A leucine sits in a loop between two strands of the target, flanked in sequence by an aspartate and a glutamine: a greasy side chain with polar neighbors. The target is the large ribosomal RNA subunit accumulation protein YceD from Aeromonadales, possibly just one domain of it.

Target: MAELAFSEVVNFEKLVANNAEYKTKIDPSYLPRLAEACSCILQPVDVEFKFYEDLQGLRTIEGSFNAKLRFVCQRCQKEFDKEITGSFISTCDEEKARSLKLDEKLDIVELNEDGSFNLLSFLEDCILLEIPYITSHDEDDPECVSADDSWSFGELHEDASKNPFSALADLKDKLKK

Starting design: RTRRQLYRMMFRIRGEVKEFKSEEEYEEALDRVLDLIEEARELGDEELISDFEFFYNLVQEEFEKFLERERNQ

Predicted complex (target, then binder):
Amino acid sequence: MAELAFSEVVNFEKLVANNAEYKTKIDPSYLPRLAEACSCILQPVDVEFKFYEDLQGLRTIEGSFNAKLRFVCQRCQKEFDKEITGSFISTCDEEKARSLKLDEKLDIVELNEDGSFNLLSFLEDCILLEIPYITSHDEDDPECVSADDSWSFGELHEDASKNPFSALADLKDKLKK
Amino acid sequence: RTRRQLYRMMFRIRGEVKEFKSEEEYEEALDRVLDLIEEARELGDEELISDFEFFYNLVQEEFEKFLERERNQ
């Protein structure tokens, strides 16, 4: 079992005070929600993030990730692999952000009463937000052959690729988008 | 680029400024903020323009403080 390079629950202020930086991998066994959102997590997820205080005193976590995931293509029903990448910047200083009129322009991390938060769950949330609602091969992928080679547009409900609902609607609702 | 992506770029610069050790870093950051202002103008987003112009001044003030500290060293 590969251990995390960080505690699941951490104190935000302590990490900011140390300018903590991490460049590590998260074993799939720690990411059950991501595992449910795809067919398979193909390898440990790369994450890189750091804690710091910004120019106006906002305590901040900033980072990025790379996850190699397997999905079922909704066009052809075959499995395919896709690299899901993204970045994030969030502050725990909601009241200060509000006083600077930044509270609707920057993501907020809510801390427990003791100043801690679940860092692992936060990272998993960030990854989940990058999964498209409709998972399919890239448009030009030669591996993507429709289940019906002569399918007509009218045999699909609405064009699934135009569905405004993201694959992460439940998560986004919980996060207030 | 979207409004959200542009704000994310601004916030990244805000974090970087705390670590600047050279005049060139400040100058590069100010150029990046000017690019953000131009992008905001192309979108026609008045709030975004105002926020980025304020941020430009904030970085410029930090640059002036840096130059004063270097002069006194």

All structures and effects on binding described here are computed, and none is measured. The starting design is a 73-residue minibinder that the model cannot place reliably on the target. Each round makes replacements in the incumbent, the best design so far, and compares the variant with it.

## Round 1

What happens with R8N and G15N, which put two asparagines in the binder's first helix?

Result: Predicted affinity falls. One replacement removes a positive charge, and the other adds a polar side chain where there was none. Neither design docks convincingly, so contacts cannot explain the difference.

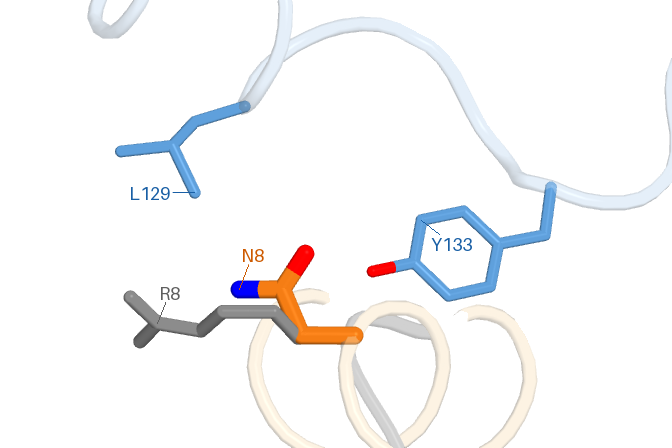
R8N near target Leu129 and Tyr133, with the old side chain in gray, the new one in orange and target residues in blue. In every panel, a dashed line is a polar contact in that particular model; only those that persist from model to model count as bonds in the text.

## Round 2

How does the binder fare with R14Y in the first helix and F55I in the third?

Result: The pair is disfavored by the calculation. The first helix trades a charge for an aromatic ring, while the third trades a ring for a branched side chain. The binding position remains uncertain.

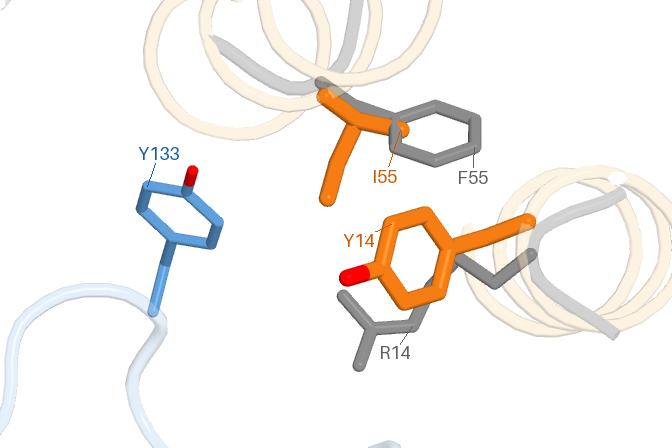
R14Y and F55I, with target Tyr133.

## Round 3

What follows from K18H in the first helix and E62Q in the third?

Result: The variant is expected to be a weaker binder. Two charged side chains become largely neutral while staying polar, and no dependable interface emerges to interpret.

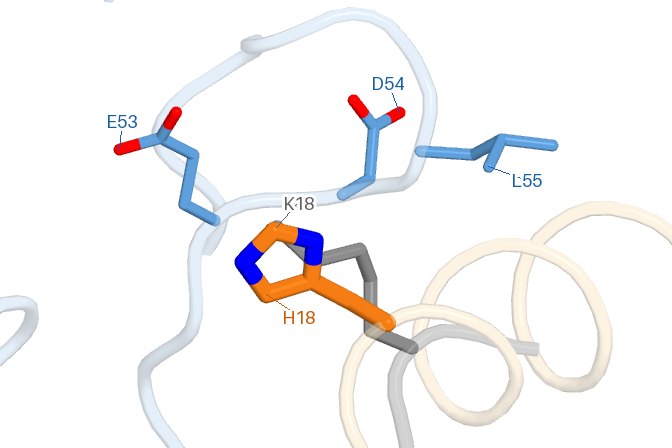
K18H, with target Glu53, Asp54 and Leu55.

## Round 4

What is the effect of M10L in the first helix with E62Y in the third?

Result: This is a predicted loss. Leucine keeps position 10 hydrophobic, and tyrosine makes position 62 aromatic, but the model still cannot settle on a placement.

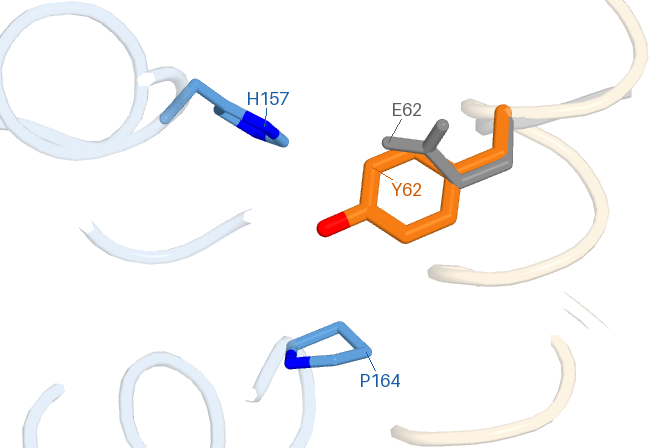
E62Y, with target His157 and Pro164.

## Round 5

How do Y7N and R14H in the first helix do alongside D51Y in the third?

Result: They come out behind in the prediction. The binder gives up one tyrosine, gains another and sheds charge at positions 14 and 51. With the docking unresolved, the cause is unclear.

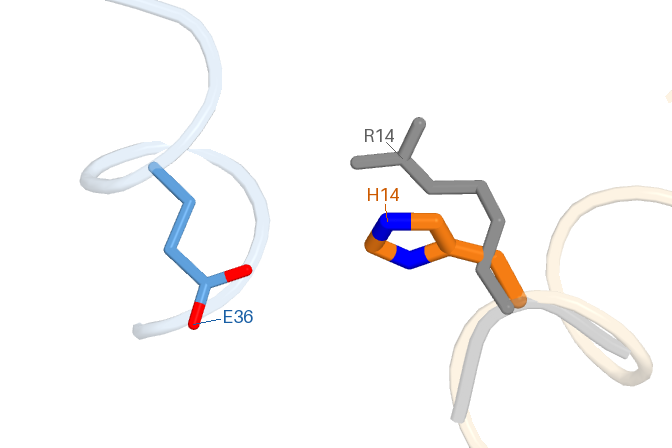
R14H, with target Glu36.

## Round 6

What if R4H, R8Q and R14Y replace three arginines along the first helix?

Result: The calculation disfavors the set. Removing positive charge could reduce attraction to this acidic target, though there are no trustworthy contacts to support that guess.

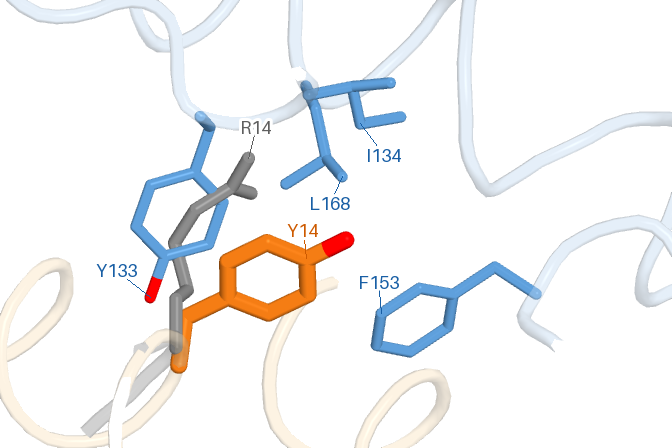
R14Y, with target Tyr133, Ile134, Phe153 and Leu168.

## Round 7

What comes of F11D and V17L in the first helix, plus E47G in the third?

Result: Predicted affinity drops. Aspartate puts a charge in place of a hydrophobic ring, and glycine tends to loosen helices. Either might matter, but the complex is too uncertain to say.

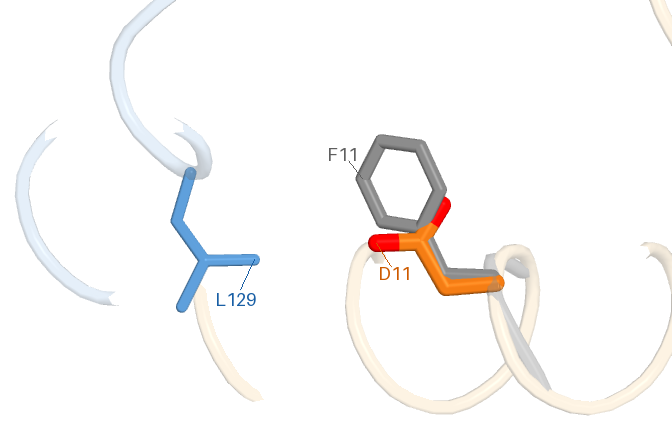
F11D, with target Leu129.

## Round 8

How do Y7R and R8H in the first helix combine with D51G in the third?

Result: A weaker binder is expected. The positive charge effectively moves back one position, and an aromatic ring and an acid are lost. No reliable binding arrangement appears.

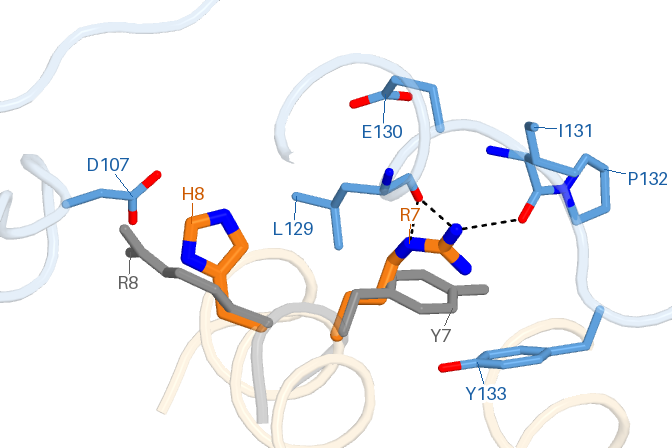
Y7R and R8H, with target Asp107 and the stretch from Leu129 to Tyr133.

## Round 9

What about one replacement in each helix: K18G, E42A and F54Q?

Result: The variant comes out behind in the prediction. All three side chains shrink, and the docking stays ambiguous, so none can be singled out. The starting design remains the incumbent.

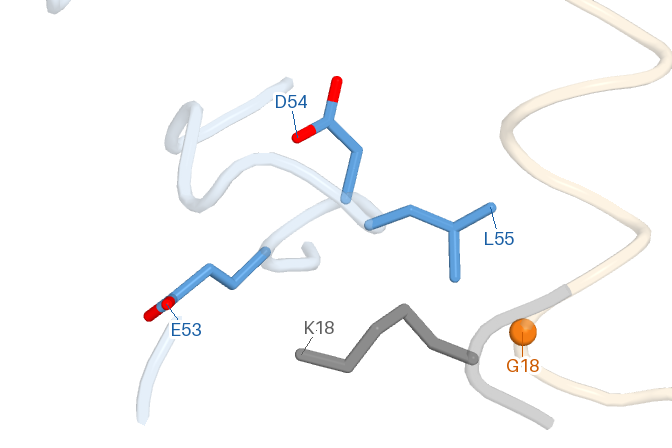
K18G, with target Glu53, Asp54 and Leu55.

## Round 10

What happens with R8M and E19Q in the first helix and R41K in the second?

Result: Predicted affinity rises sharply, and all three replacements are carried forward. The binder now takes up a well-defined position. Its Met8 rests against target Ser87 and Phe88, its Gln19 grazes target Asn19, and its Lys41 makes no lasting contact.

A flexible, nonpolar methionine plausibly suits this strand surface better than arginine does. Asparagine, glutamine and histidine at position 8 all belonged to predicted losses, which fits that reading, although no variant isolates the methionine.

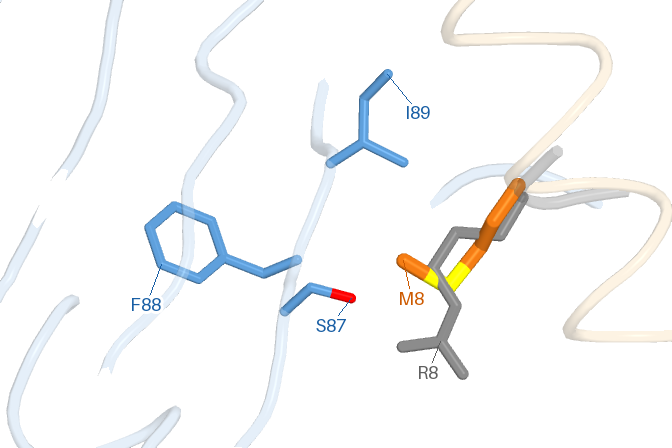
R8M, with target Ser87, Phe88 and Ile89.

## Round 11

How does the new incumbent respond to R12Q in the first helix, with F54R and E62N in the third?

Result: The predicted loss is large. In the incumbent, binder Arg12 forms a salt bridge with target Glu62 and a hydrogen bond to target Ser87. The binder's own Glu62 lies against target Leu55, and its Phe54 brushes target Gln56.

The variant no longer docks reliably. Glutamine cannot supply arginine's charge, which may contribute, but the other replacements also alter the interface.

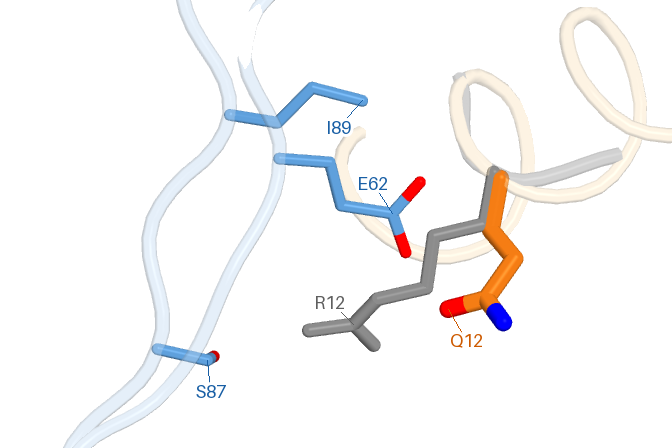
R12Q, with target Glu62, Ser87 and Ile89.

## Round 12

What is the effect of Y7F and F11R in the first helix, together with L58M in the third?

Result: The calculation strongly disfavors them. Before the change, binder Phe11 nestles among target Ile89, Leu102, Lys105 and Leu106. Binder Tyr7 leans on target Lys105, and binder Leu58 on target Gln56.

Afterward, the placement becomes uncertain. F11R is the likeliest cause, since it brings a charge to a mostly hydrophobic patch beside a lysine, while the other two replacements are conservative.

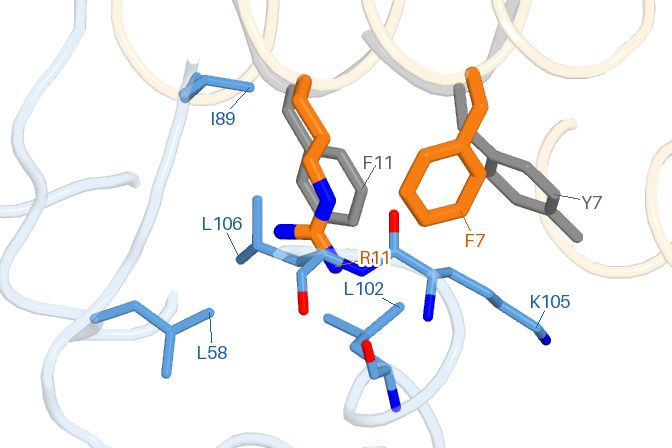
F11R and Y7F, with target Leu58, Ile89, Leu102, Lys105 and Leu106.

## Round 13

What do two serines do, R1S at the binder's amino terminus and E28S in its second helix?

Result: The variant comes out ahead in the prediction and becomes the incumbent. Neither position touches the target consistently, before or after, so the contacts do not explain the gain.

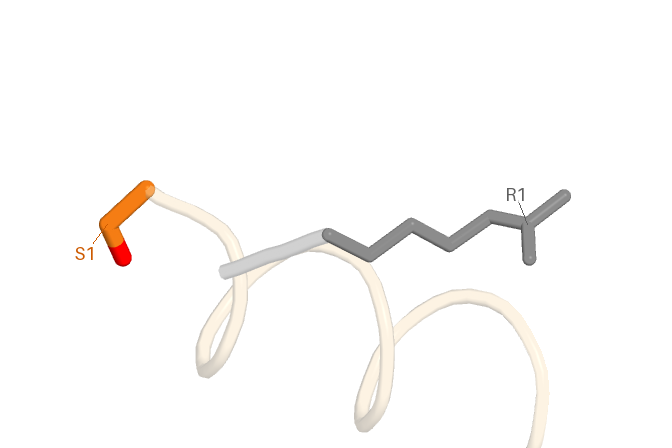
R1S, with no target residue near enough to be drawn.

## Round 14

How do F11W, G15M and K18Y, three bulkier residues along the first helix, fare?

Result: A much weaker binder is expected. In the incumbent, Phe11 occupies its hydrophobic patch and Gly15 just reaches target Tyr52 and Asp54. Binder Lys18 forms a salt bridge with target Glu53 and lies against target Asp54 and Leu55.

The variant loses its well-defined position. Crowding is a reasonable inference, because even glycine is already within touching distance of the target.

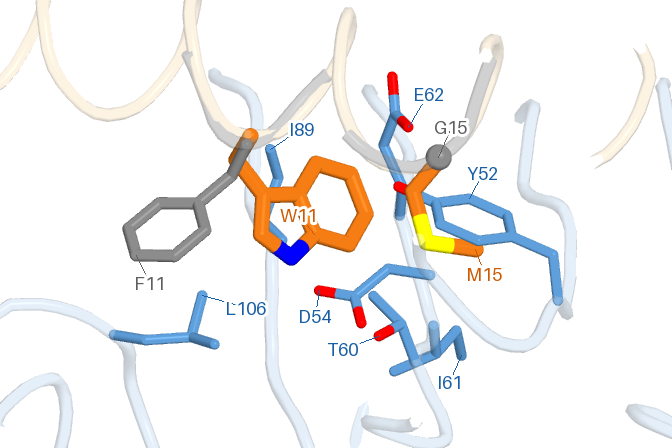
F11W and G15M, with target Tyr52, Asp54, Glu62, Ile89 and Leu106.

## Round 15

What follows from K18G in the first helix, F20A in the loop after it and L43M in the second helix?

Result: This is a large predicted gain, and all three are kept. Binder Gly18 gives up the lysine's salt bridge and only skims target Glu53, Asp54 and Leu55. Positions 20 and 43 have no persistent target contact in either design.

New contacts appear nearby. Binder Arg14 settles against target Leu55, while binder Gln19 forms a hydrogen bond to target Asn19 and lies against target Tyr52. Removing the lysine may let the helix seat better. However, K18G was also part of the predicted loss in round 9, so any benefit appears to depend on the surrounding sequence.

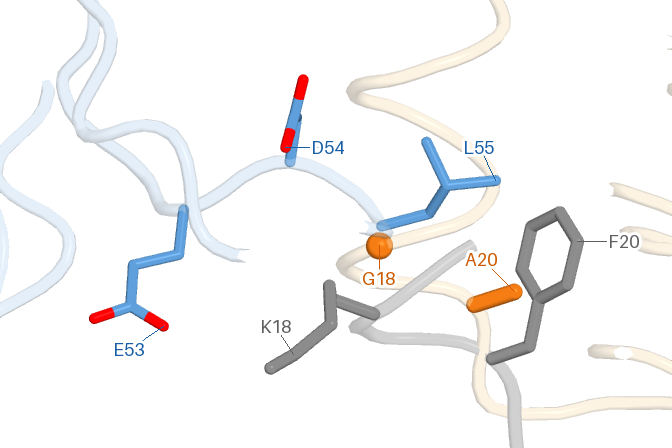
K18G and F20A, with target Glu53, Asp54 and Leu55.

## Round 16

What happens when M8W and G15R go into the first helix?

Result: Predicted affinity falls steeply. Binder Met8 contacts target Ser87, Phe88 and Ile89, whereas Trp8 misses Phe88. Where Gly15 lightly touched target Tyr52 and Asp54, Arg15 presses against target Lys50 and Tyr52. It gains a salt bridge with target Glu62 but brings its positive charge close to that of Lys50.

Binder Arg12 loses its hydrogen bond to target Ser87, and binder Gln19 loses its hold on target Asn19 and Tyr52. The added bulk probably disturbs how the helix sits.

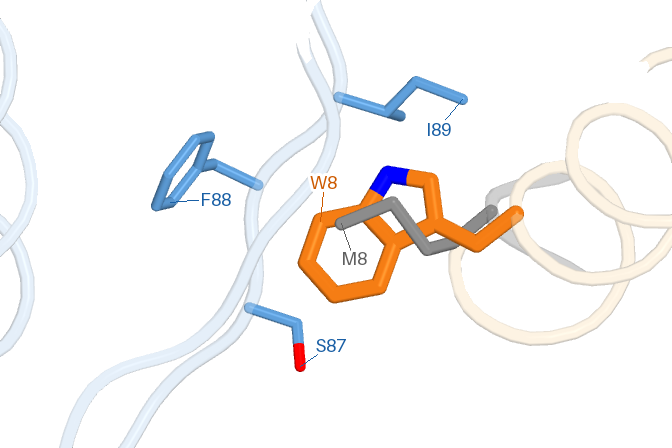
M8W, with target Ser87, Phe88 and Ile89.

## Round 17

How do E47L, F55N and L58I, all in the third helix, affect the design?

Result: The variant comes out far behind in the prediction. Binder Glu47 forms a salt bridge with target Lys105, but Leu47 makes no stable contact. Binder Phe55 rests on target Leu55, whereas Asn55 forms a hydrogen bond to the backbone of target Leu100. Binder Ile58, like the leucine before it, only grazes the target.

The whole binder shifts. Its Arg4 gains a salt bridge with target Asp107, its Tyr7 moves from target Lys105 to Leu102, and its Phe11 picks up target Leu58 while losing Leu102 and Lys105. The new contacts apparently fail to make up for the old ones.

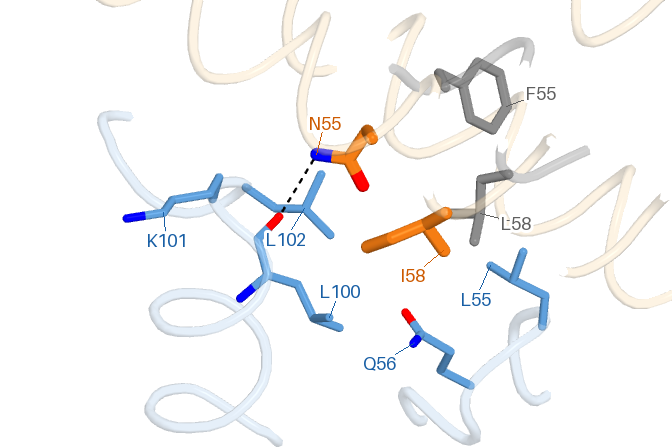
F55N and L58I, with target Leu55, Gln56, Leu100, Lys101 and Leu102.

## What the target asks of a binder

The best design overall is that of round 15, carrying R1S, R8M, K18G, E19Q, F20A, E28S, R41K and L43M. Its interface is modelled with confidence, and it is expected to bind far more strongly than the starting design.

Final design: STRRQLYMMMFRIRGEVGQAKSEEEYESALDRVLDLIEEAKEMGDEELISDFEFFYNLVQEEFEKFLERERNQ

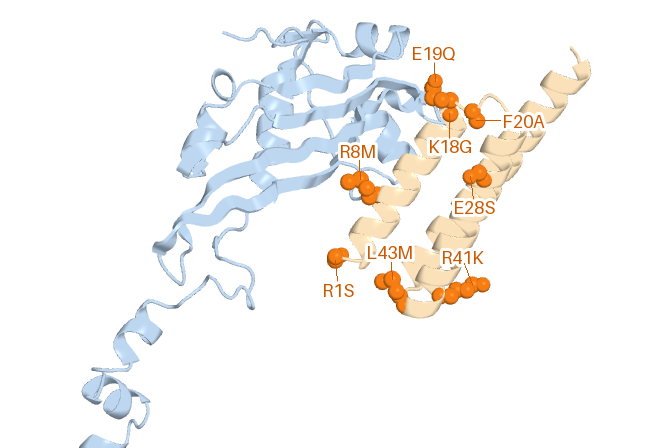
The final complex, with the target in pale blue, the binder in pale orange and side chains that differ from the start as orange spheres.

Replacements always came in groups, so preferences at single positions are inferences. The predictions favor a first helix with a flexible, nonpolar Met8 on target Ser87, Phe88 and Ile89, and an aromatic Phe11 among target Ile89, Leu102, Lys105 and Leu106. They also favor glycine at positions 15 and 18, where the helix passes target residues 52 to 55.

Target Leu55, the loop leucine, is surrounded by binder Arg14, Val17, Phe55 and Glu62, which offer nonpolar side chains or the carbon stems of charged ones. Target Lys105 is met by the ring of binder Tyr7 and by salt bridges from binder Glu47 and Asp51.

Polar side chains complete the modelled interface. Binder Arg12 forms a hydrogen bond to target Ser87. Binder Arg14 forms a salt bridge with target Asp54 and hydrogen bonds to target Gln56 and, backbone to backbone, to Leu55. A neutral Gln19 on the binder bonds to target Asn19 and the backbone of target Glu53.

The predictions argue against charge at binder position 11, tryptophan at 8 or 11, and anything larger than glycine at 15. They also disfavor sets of replacements that remove the binder's Arg12, Glu47 or Phe55, even when a new hydrogen bond or salt bridge appears in return.